The starting design is a nanobody that rests its CDR2, CDR3 and part of its framework against a carrier domain-containing protein from Pseudomonadota. All structures and binding effects here are computed; none are measured.

Target: MQYIAERILLFSEKKCSIRKEVRIRIGVPYPVQQDKVEFSVDRYTSGCRVEIEGIDECGFDLYGMDSLQAVNLASNIEPLIERLSGDYDFFWLSGEPYFDEEDEVD

Starting design: QVQLQESGGGLVQAGGSLRLSCAASGNVSIIYLMGWYRQAPGKEREFVAGIQFGFTLYADSVKGRFTISRDNAKNTVYLQMNSLKPEDTAVYYCAASKFFRPSLYWGQGTQVTVSS

Structure prediction before any mutation:
Amino acid sequence: MQYIAERILLFSEKKCSIRKEVRIRIGVPYPVQQDKVEFSVDRYTSGCRVEIEGIDECGFDLYGMDSLQAVNLASNIEPLIERLSGDYDFFWLSGEPYFDEEDEVD
Amino acid sequence: QVQLQESGGGLVQAGGSLRLSCAASGNVSIIYLMGWYRQAPGKEREFVAGIQFGFTLYADSVKGRFTISRDNAKNTVYLQMNSLKPEDTAVYYCAASKFFRPSLYWGQGTQVTVSS
């Protein structure tokens, strides 16, 4: 896949000391063709693919009213990582936690 | 495992309104897309509406009449159906996609019947 941006992080399963790389890639935005989707497509409706490699190989498309919005929505990976943090811990390549961990239960 | 529970179906006269709800439970942390499909007797299941990270999607047949919304805190999506027509009569299924599996997860469905 051609992509326009990439972030490389480390992840581990909860309560596991083994860390592995995960790659998050943002694809080149594209015009959505009405015959390729089940939803109503307007003149500038665009898609942008997000691919993830490392935890499990997967991908999905984010849609927007134009290519700028599609890229903007796809590039906002924080909600995605927050949802995945229920099952995994994420770290920068430096080893620092991706999110600042503050726990009210001590 | 993700479990989807629909509610809000029923019998309504043409021109009326209904609101469907779908609550997700179980391992909900990796659900990124939720939405609705419907299947009328003798027809194939068809897409109705969906919601991603803040972007809503509609089939041509319902655009302008139906509104999908999501309460992230409750992991619940709603389908507000206005200006209902007899051709909207169907079993409505909630659907969800998990991040790591491209397949859809389905609820058991809720019957919507629109009388003329």
């Amino acid at each position: 896949m051609q992509y326009i941006a990439e972030r490389i992080l480390l992840f581990s399963e909860k309560k596991c000391s083994i860390r592995k790389e995960v790659r998050i890639r943002i694809g080149v935005p594209y015009p959505v063709q009405q015959d390729k989707v089940e939803f109503s497509v307007d003149r500038y409706t665009s898609g942008c693919r997000v691919e993830i490699e490392g935890i499990d190989e997967c991908g999905f498309d984010l849609y927007g009213m134009d290519s700028l919005q599609a890229v903007n929505l796809a590039s906002n990976i924080e909600p995605l990582i927050e949802r995945l943090s229920g099952d995994y811990d994420f770290f920068w390549l430096s080893g620092e936690p991706y999110f600042d961990e503050e726990d009210e239960v001590d | 495992q993700v479990q989807l529970q629909e509610s809000g179906g029923g019998l309504v006269q043409a021109g009326g309104s209904l609101r469907l709800s779908c609550a997700a439970s179980g391992n909900v942390s990796i659900i990124y897309l939720m939405g609705w499909y419907r299947q009328a007797p003798g027809k194939e299941r068809e897409f109705v509406a969906g919601i991603q990270f803040g972007f809503t999607l509609y089939a041509d047949s319902v655009k302008g009449r139906f509104t999908i919304s999501r309460d992230n805190a409750k992991n619940t999506v709603y389908l507000q159906m206005n200006s209902l027509k007899p051709e909207d009569t169907a079993v409505y299924y909630c659907a969800a996609s998990k991040f790591f599996r491209p397949s859809l997860y389905w609820g058991q469905g809720t019957q919507v019947t629109v009388s003329s």

Numbering is sequential along each chain, rather than by an antibody scheme. The binder's CDR2 lies along target strand residues D61 to G64, while its CDR3 reaches target F60 and helix residues L80 and L84. Its framework meets the target loop from E38 to D42. Each step edits the reference, the best design so far.

## Step 1

Problem: Should I31F, L57E and Y58M be avoided?

Solution: Together, yes: predicted binding drops sharply. No reliable pose emerges, so the cause is uncertain. Binder L57 originally lies against target F39 and Y63, an aromatic patch that may suit a charged glutamate poorly.

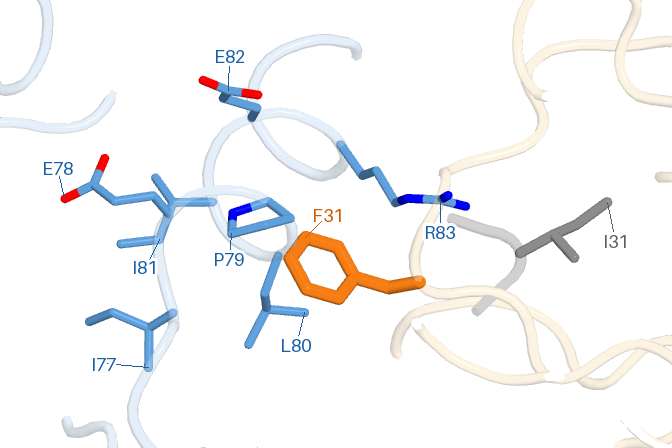
I31F laid onto the earlier pose near target P79 to R83, with the old side chain gray, the new one orange and target residues blue. Dashes in these pictures mark polar contacts in a single prediction; the text goes by what most predictions agree on, which may be fewer bonds.

## Step 2

Problem: How would F53M, F55N and F100L change engagement with the target?

Solution: They weaken predicted engagement. Binder M53 only grazes the surface, and N55 trades a ring's broad contact for a hydrogen bond to target Y63's backbone and contact with L73. Binder L100 keeps only target C58, losing I55, L84 and Y88. Reduced nonpolar contact may be responsible.

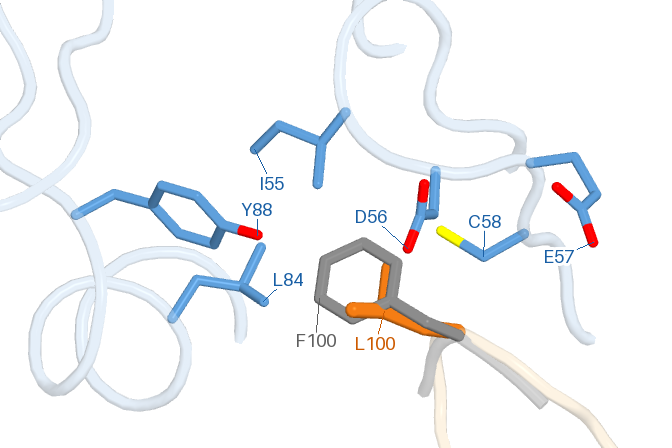
F100L beside target I55, C58, L84 and Y88.

## Step 3

Problem: With F53V and P102E, does the binder hold on as well as before?

Solution: Yes, and better, by prediction; this becomes the reference. Binder V53 keeps target L62 but releases P79, while position 102 has no steady contact either way. Binder Q52 gains contact with target Y63 and loses its bond to D61's backbone. These shifts do not clearly explain the gain.

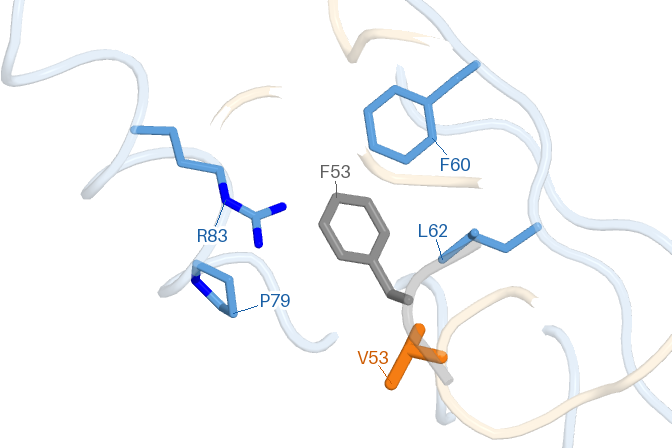
F53V near target L62 and P79.

## Step 4

Problem: What would you expect from I30F, F99E and F100L?

Solution: Expect roughly unchanged binding, so the reference stays. Binder F30 gains contact with target R83, but E99 gives up F60, L80 and R83, and L100 moves from C58 and L84 to F60. The CDR1 gain may offset the CDR3 losses.

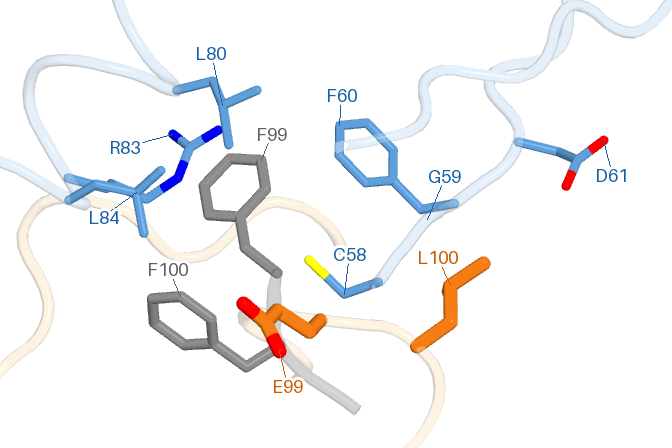
F99E and F100L near target F60, L80, R83 and L84.

## Step 5

Problem: Do T56P, F99E and F100L enhance affinity over the reference?

Solution: No, predicted affinity is diminished. Binder position 56 stays off the interface, E99 retains only target F60, and L100 has no lasting contact. Both positions let go of the target helix, which probably costs binding.

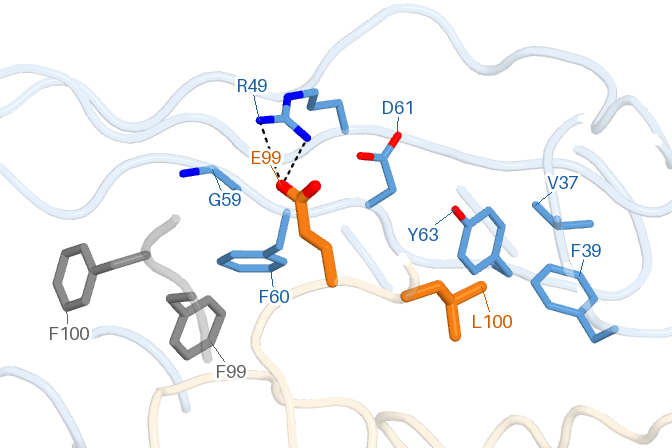
F99E and F100L near target R49, F60 and D61, with the old binder laid onto the new pose.

## Step 6

Problem: Should I30F, L57M and F99E be avoided?

Solution: No, they boost predicted binding and carry forward. Binder F30 now covers target L80, R83 and L84, while E99 keeps F60 and forms a salt bridge with R83. Binder M57 keeps target F39 but loses Y63. Pairing the arginine's charge while covering neighboring leucines plausibly helps, though no edit is isolated.

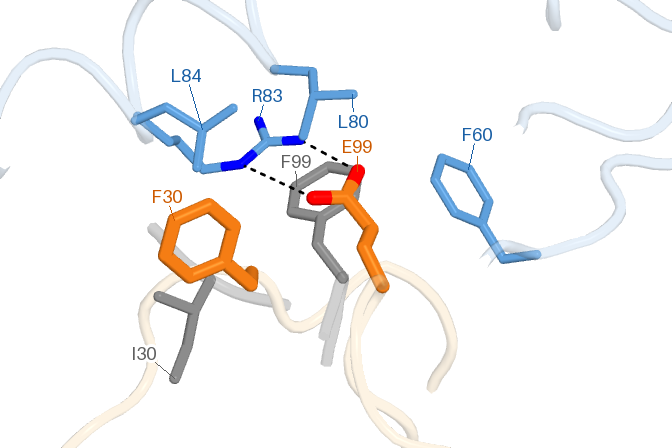
F99E and I30F around target F60, L80, R83 and L84.

## Step 7

Problem: How would G54D, F55Y and R101S change engagement?

Solution: Modelled engagement weakens. Binder D54 loses glycine's backbone hydrogen bond to target Q69, Y55 shifts from F39 to M65, and S101 lacks arginine's salt bridge to D56. Any of these could outweigh a new bond between binder N27 and target R83.

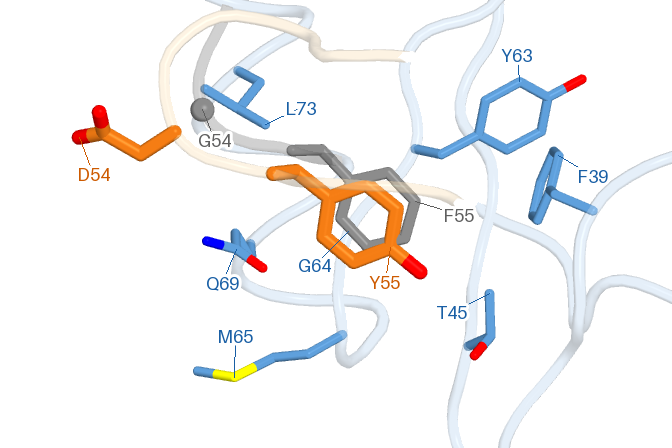
F55Y and G54D near target F39, Y63, M65 and Q69.

## Step 8

Problem: With Q52G and Y58K, does the binder hold on as well?

Solution: No, it is predicted to hold far less well, and cannot be placed reliably. Glycine removes the side chain that touches target L62 and bonds to Y63's backbone, a likely cost. Binder Y58 bonds to target S40 through its backbone, so lysine's effect is less clear.

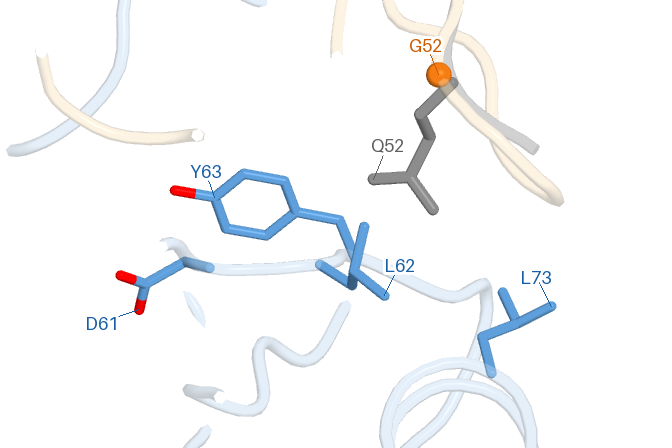
Q52G laid onto the earlier pose beside target L62 and Y63.

## Step 9

Problem: What would you expect from F55L, F100L and E102K?

Solution: Expect much weaker binding, with no dependable pose. In the reference, binder F55 covers target F39, Y63 and G64, and F100 reaches I52, D56, L80 and L84. Shrinking both may be costly; the charge reversal at 102 removes no steady contact.

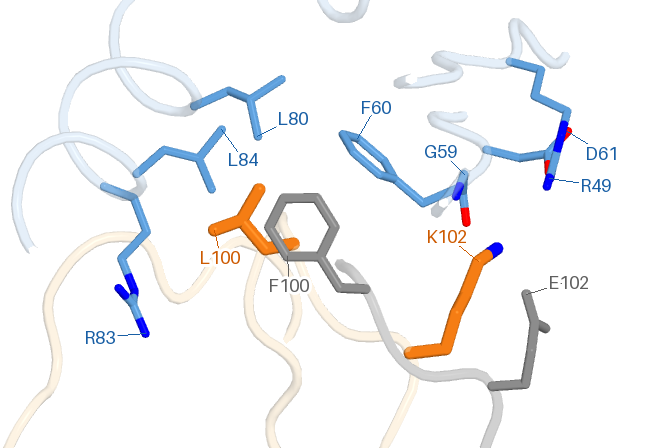
F100L and E102K near target R49, F60, L80 and L84.

## Step 10

Problem: Do G54L and F100Q enhance affinity?

Solution: No, computed affinity falls steeply. Binder L54 loses the bond to target Q69. Binder Q100 leaves target L80 and L84 and hydrogen-bonds to R49 and D61. These polar contacts apparently fail to repay the losses.

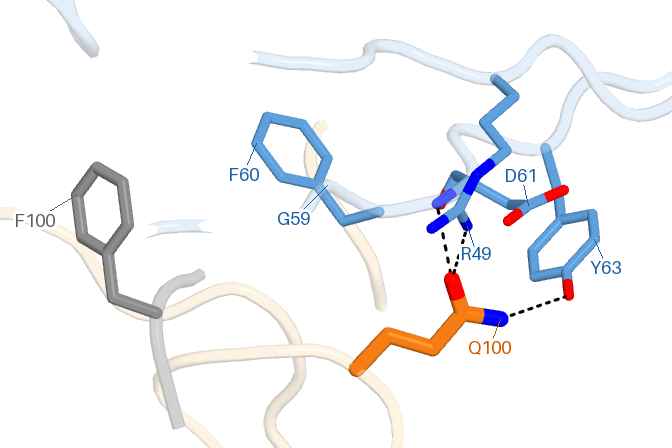
F100Q near target R49, F60 and D61, with the old binder laid onto the new pose.

## Step 11

Problem: Should S97K, K98S and F100L be avoided?

Solution: No, predicted binding improves, making this the reference. Binder positions 97 and 98 make no steady contact before or after, and L100 keeps only target L84. The contacts do not explain the improvement; moving the lysine might alter the loop's shape or electrostatics.

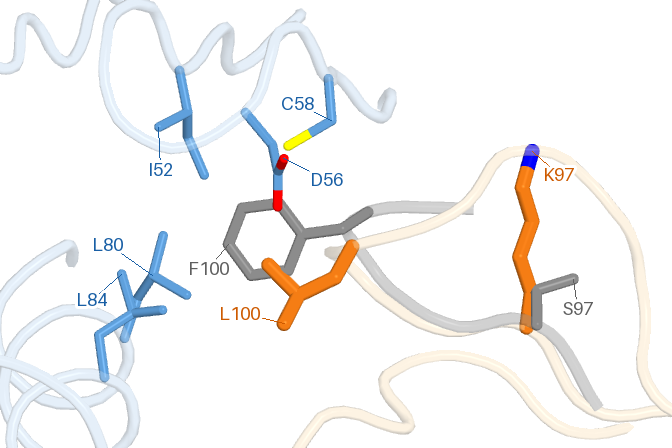
F100L and S97K near target I52, D56, L80 and L84.

## Step 12

Problem: How would F30W, Y32D and G54L change engagement?

Solution: They greatly weaken predicted engagement. Binder W30 loses target L80, D32 abandons F60 and L62, and L54 forfeits the Q69 bond. The salt bridge from binder E99 to target R83 also disappears. Aspartate probably suits the nonpolar patch under Y32 poorly.

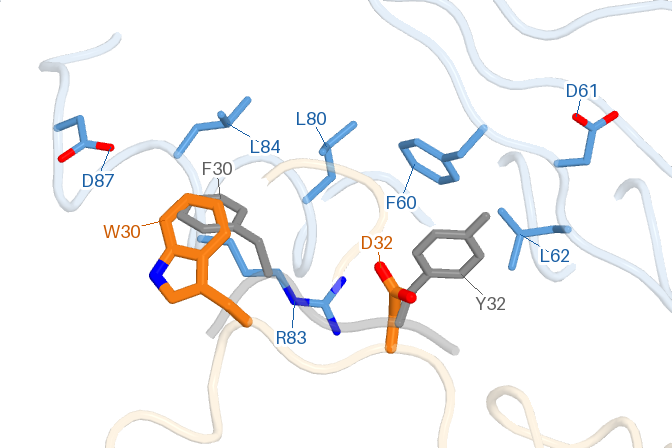
F30W and Y32D near target F60, L62, L80 and R83.

## Step 13

Problem: With F30L, F55L and A59R, does the binder hold on as well?

Solution: No, its modelled hold is far weaker. Binder L30 loses target L80, and L55 loses F39 and T45, suggesting that leucine cannot span what phenylalanine covers at these positions. Binder R59 merely brushes the target loop, and binder Y37 loses its bond to target E38.

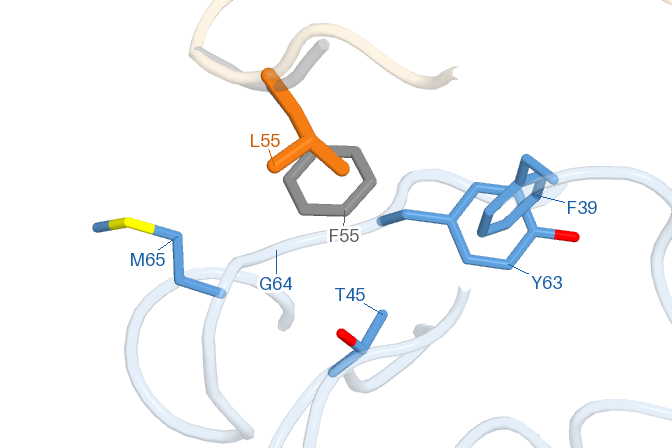
F55L beside target F39, T45, Y63 and G64.

## Step 14

Problem: What would you expect from F30Y and G54A?

Solution: Expect weaker binding. Binder Y30 gains a hydrogen bond to target D87 but loses L80. Binder A54 touches target L73 instead of bonding to Q69. Even a methyl group may disturb this part of CDR2, though the tyrosine could equally be responsible.

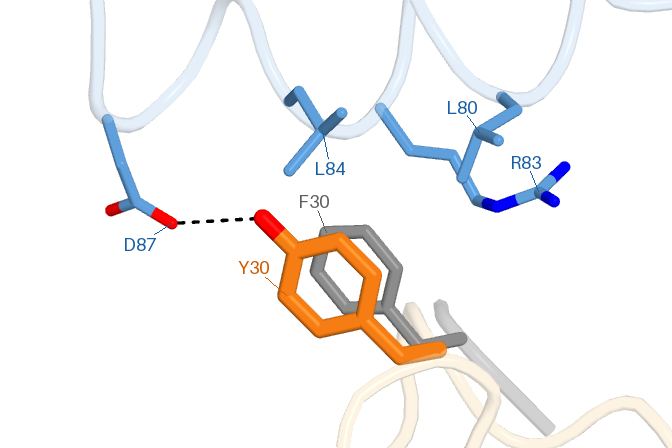
F30Y near target L80, R83, L84 and D87.

## Step 15

Problem: Do F55L and E99Y enhance affinity?

Solution: No, predicted affinity is greatly diminished, and the pose is unresolved. Tyrosine cannot supply binder E99's salt bridge to target R83, and position 55 again loses its ring. Either could contribute.

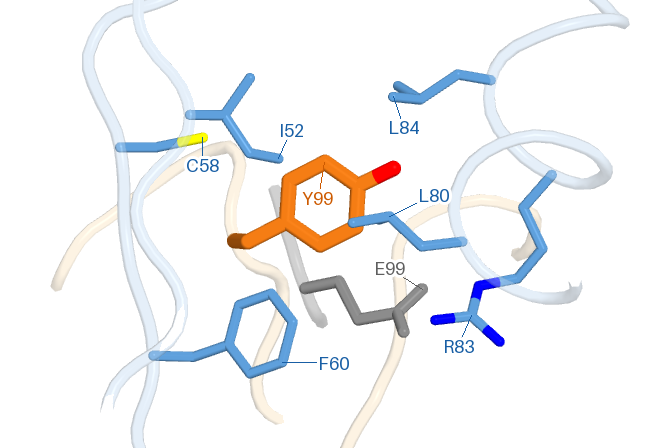
E99Y near target F60, L80 and R83.

## Step 16

Problem: Should S29P, F30M and E102R be avoided?

Solution: As a set, yes: predicted binding drops. Binder P29 keeps the backbone bond to target R83, and position 102 remains marginal. Binder M30 retains target R83 but releases L80 and L84, the likeliest cost.

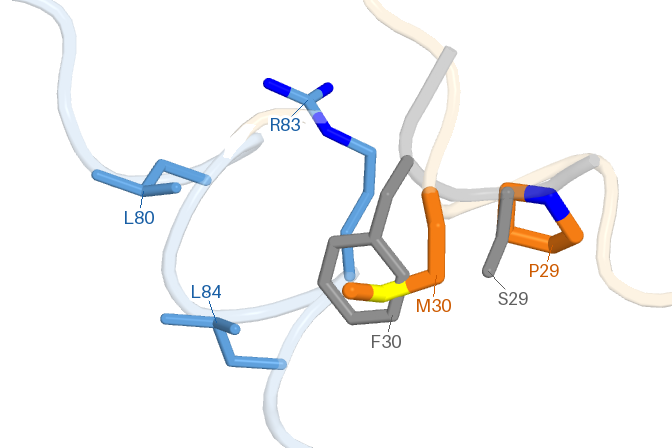
F30M and S29P beside target L80, R83 and L84.

## What this target wants

The best design comes from step 11 and carries I30F, F53V, L57M, S97K, K98S, F99E, F100L and P102E. Its interface is confidently modelled, and its predicted binding is far better than the starting design's.

Final design: QVQLQESGGGLVQAGGSLRLSCAASGNVSFIYLMGWYRQAPGKEREFVAGIQVGFTMYADSVKGRFTISRDNAKNTVYLQMNSLKPEDTAVYYCAAKSELRESLYWGQGTQVTVSS

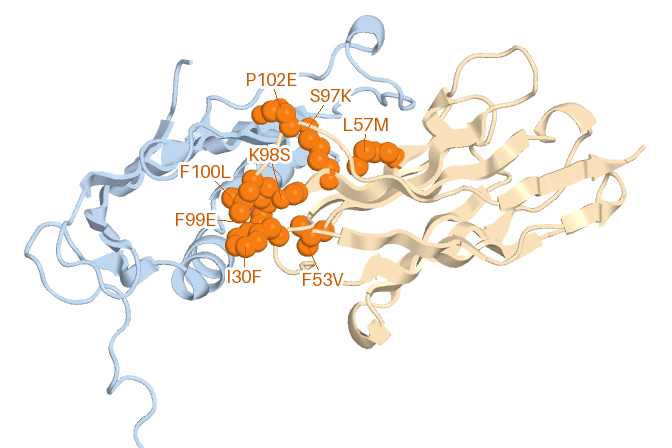
The final complex, with the target pale blue, the binder pale orange and side chains that differ from the start as orange spheres.

Because every step combines edits, preferences at single positions are inferences. At the target helix, the predictions favor binder F30 across L80, R83 and L84, with E99 pairing with R83. Binder position 100 appears to suit a nonpolar side chain against target L84; leucine's results depend on the accompanying edits.

Along the target strand, they favor aromatic binder Y32 over F60 and L62, Q52 bonding to Y63's backbone, and F55 spanning F39, T45, Y63 and G64. Binder G54 bonds to target Q69, while V53 and M57 are accommodated nearby.

At the target loop, the best design retains binder Y37 and F47 against E38 and F39, and binder Y58, D60 and K63 bonding to S40, with K63 also pairing with target D42.

The predictions disfavor adding a side chain at binder position 54, replacing the phenylalanines at 30 or 55, stripping the side chain from 52, and placing acids at 32 or 57, where they would face nonpolar target surface.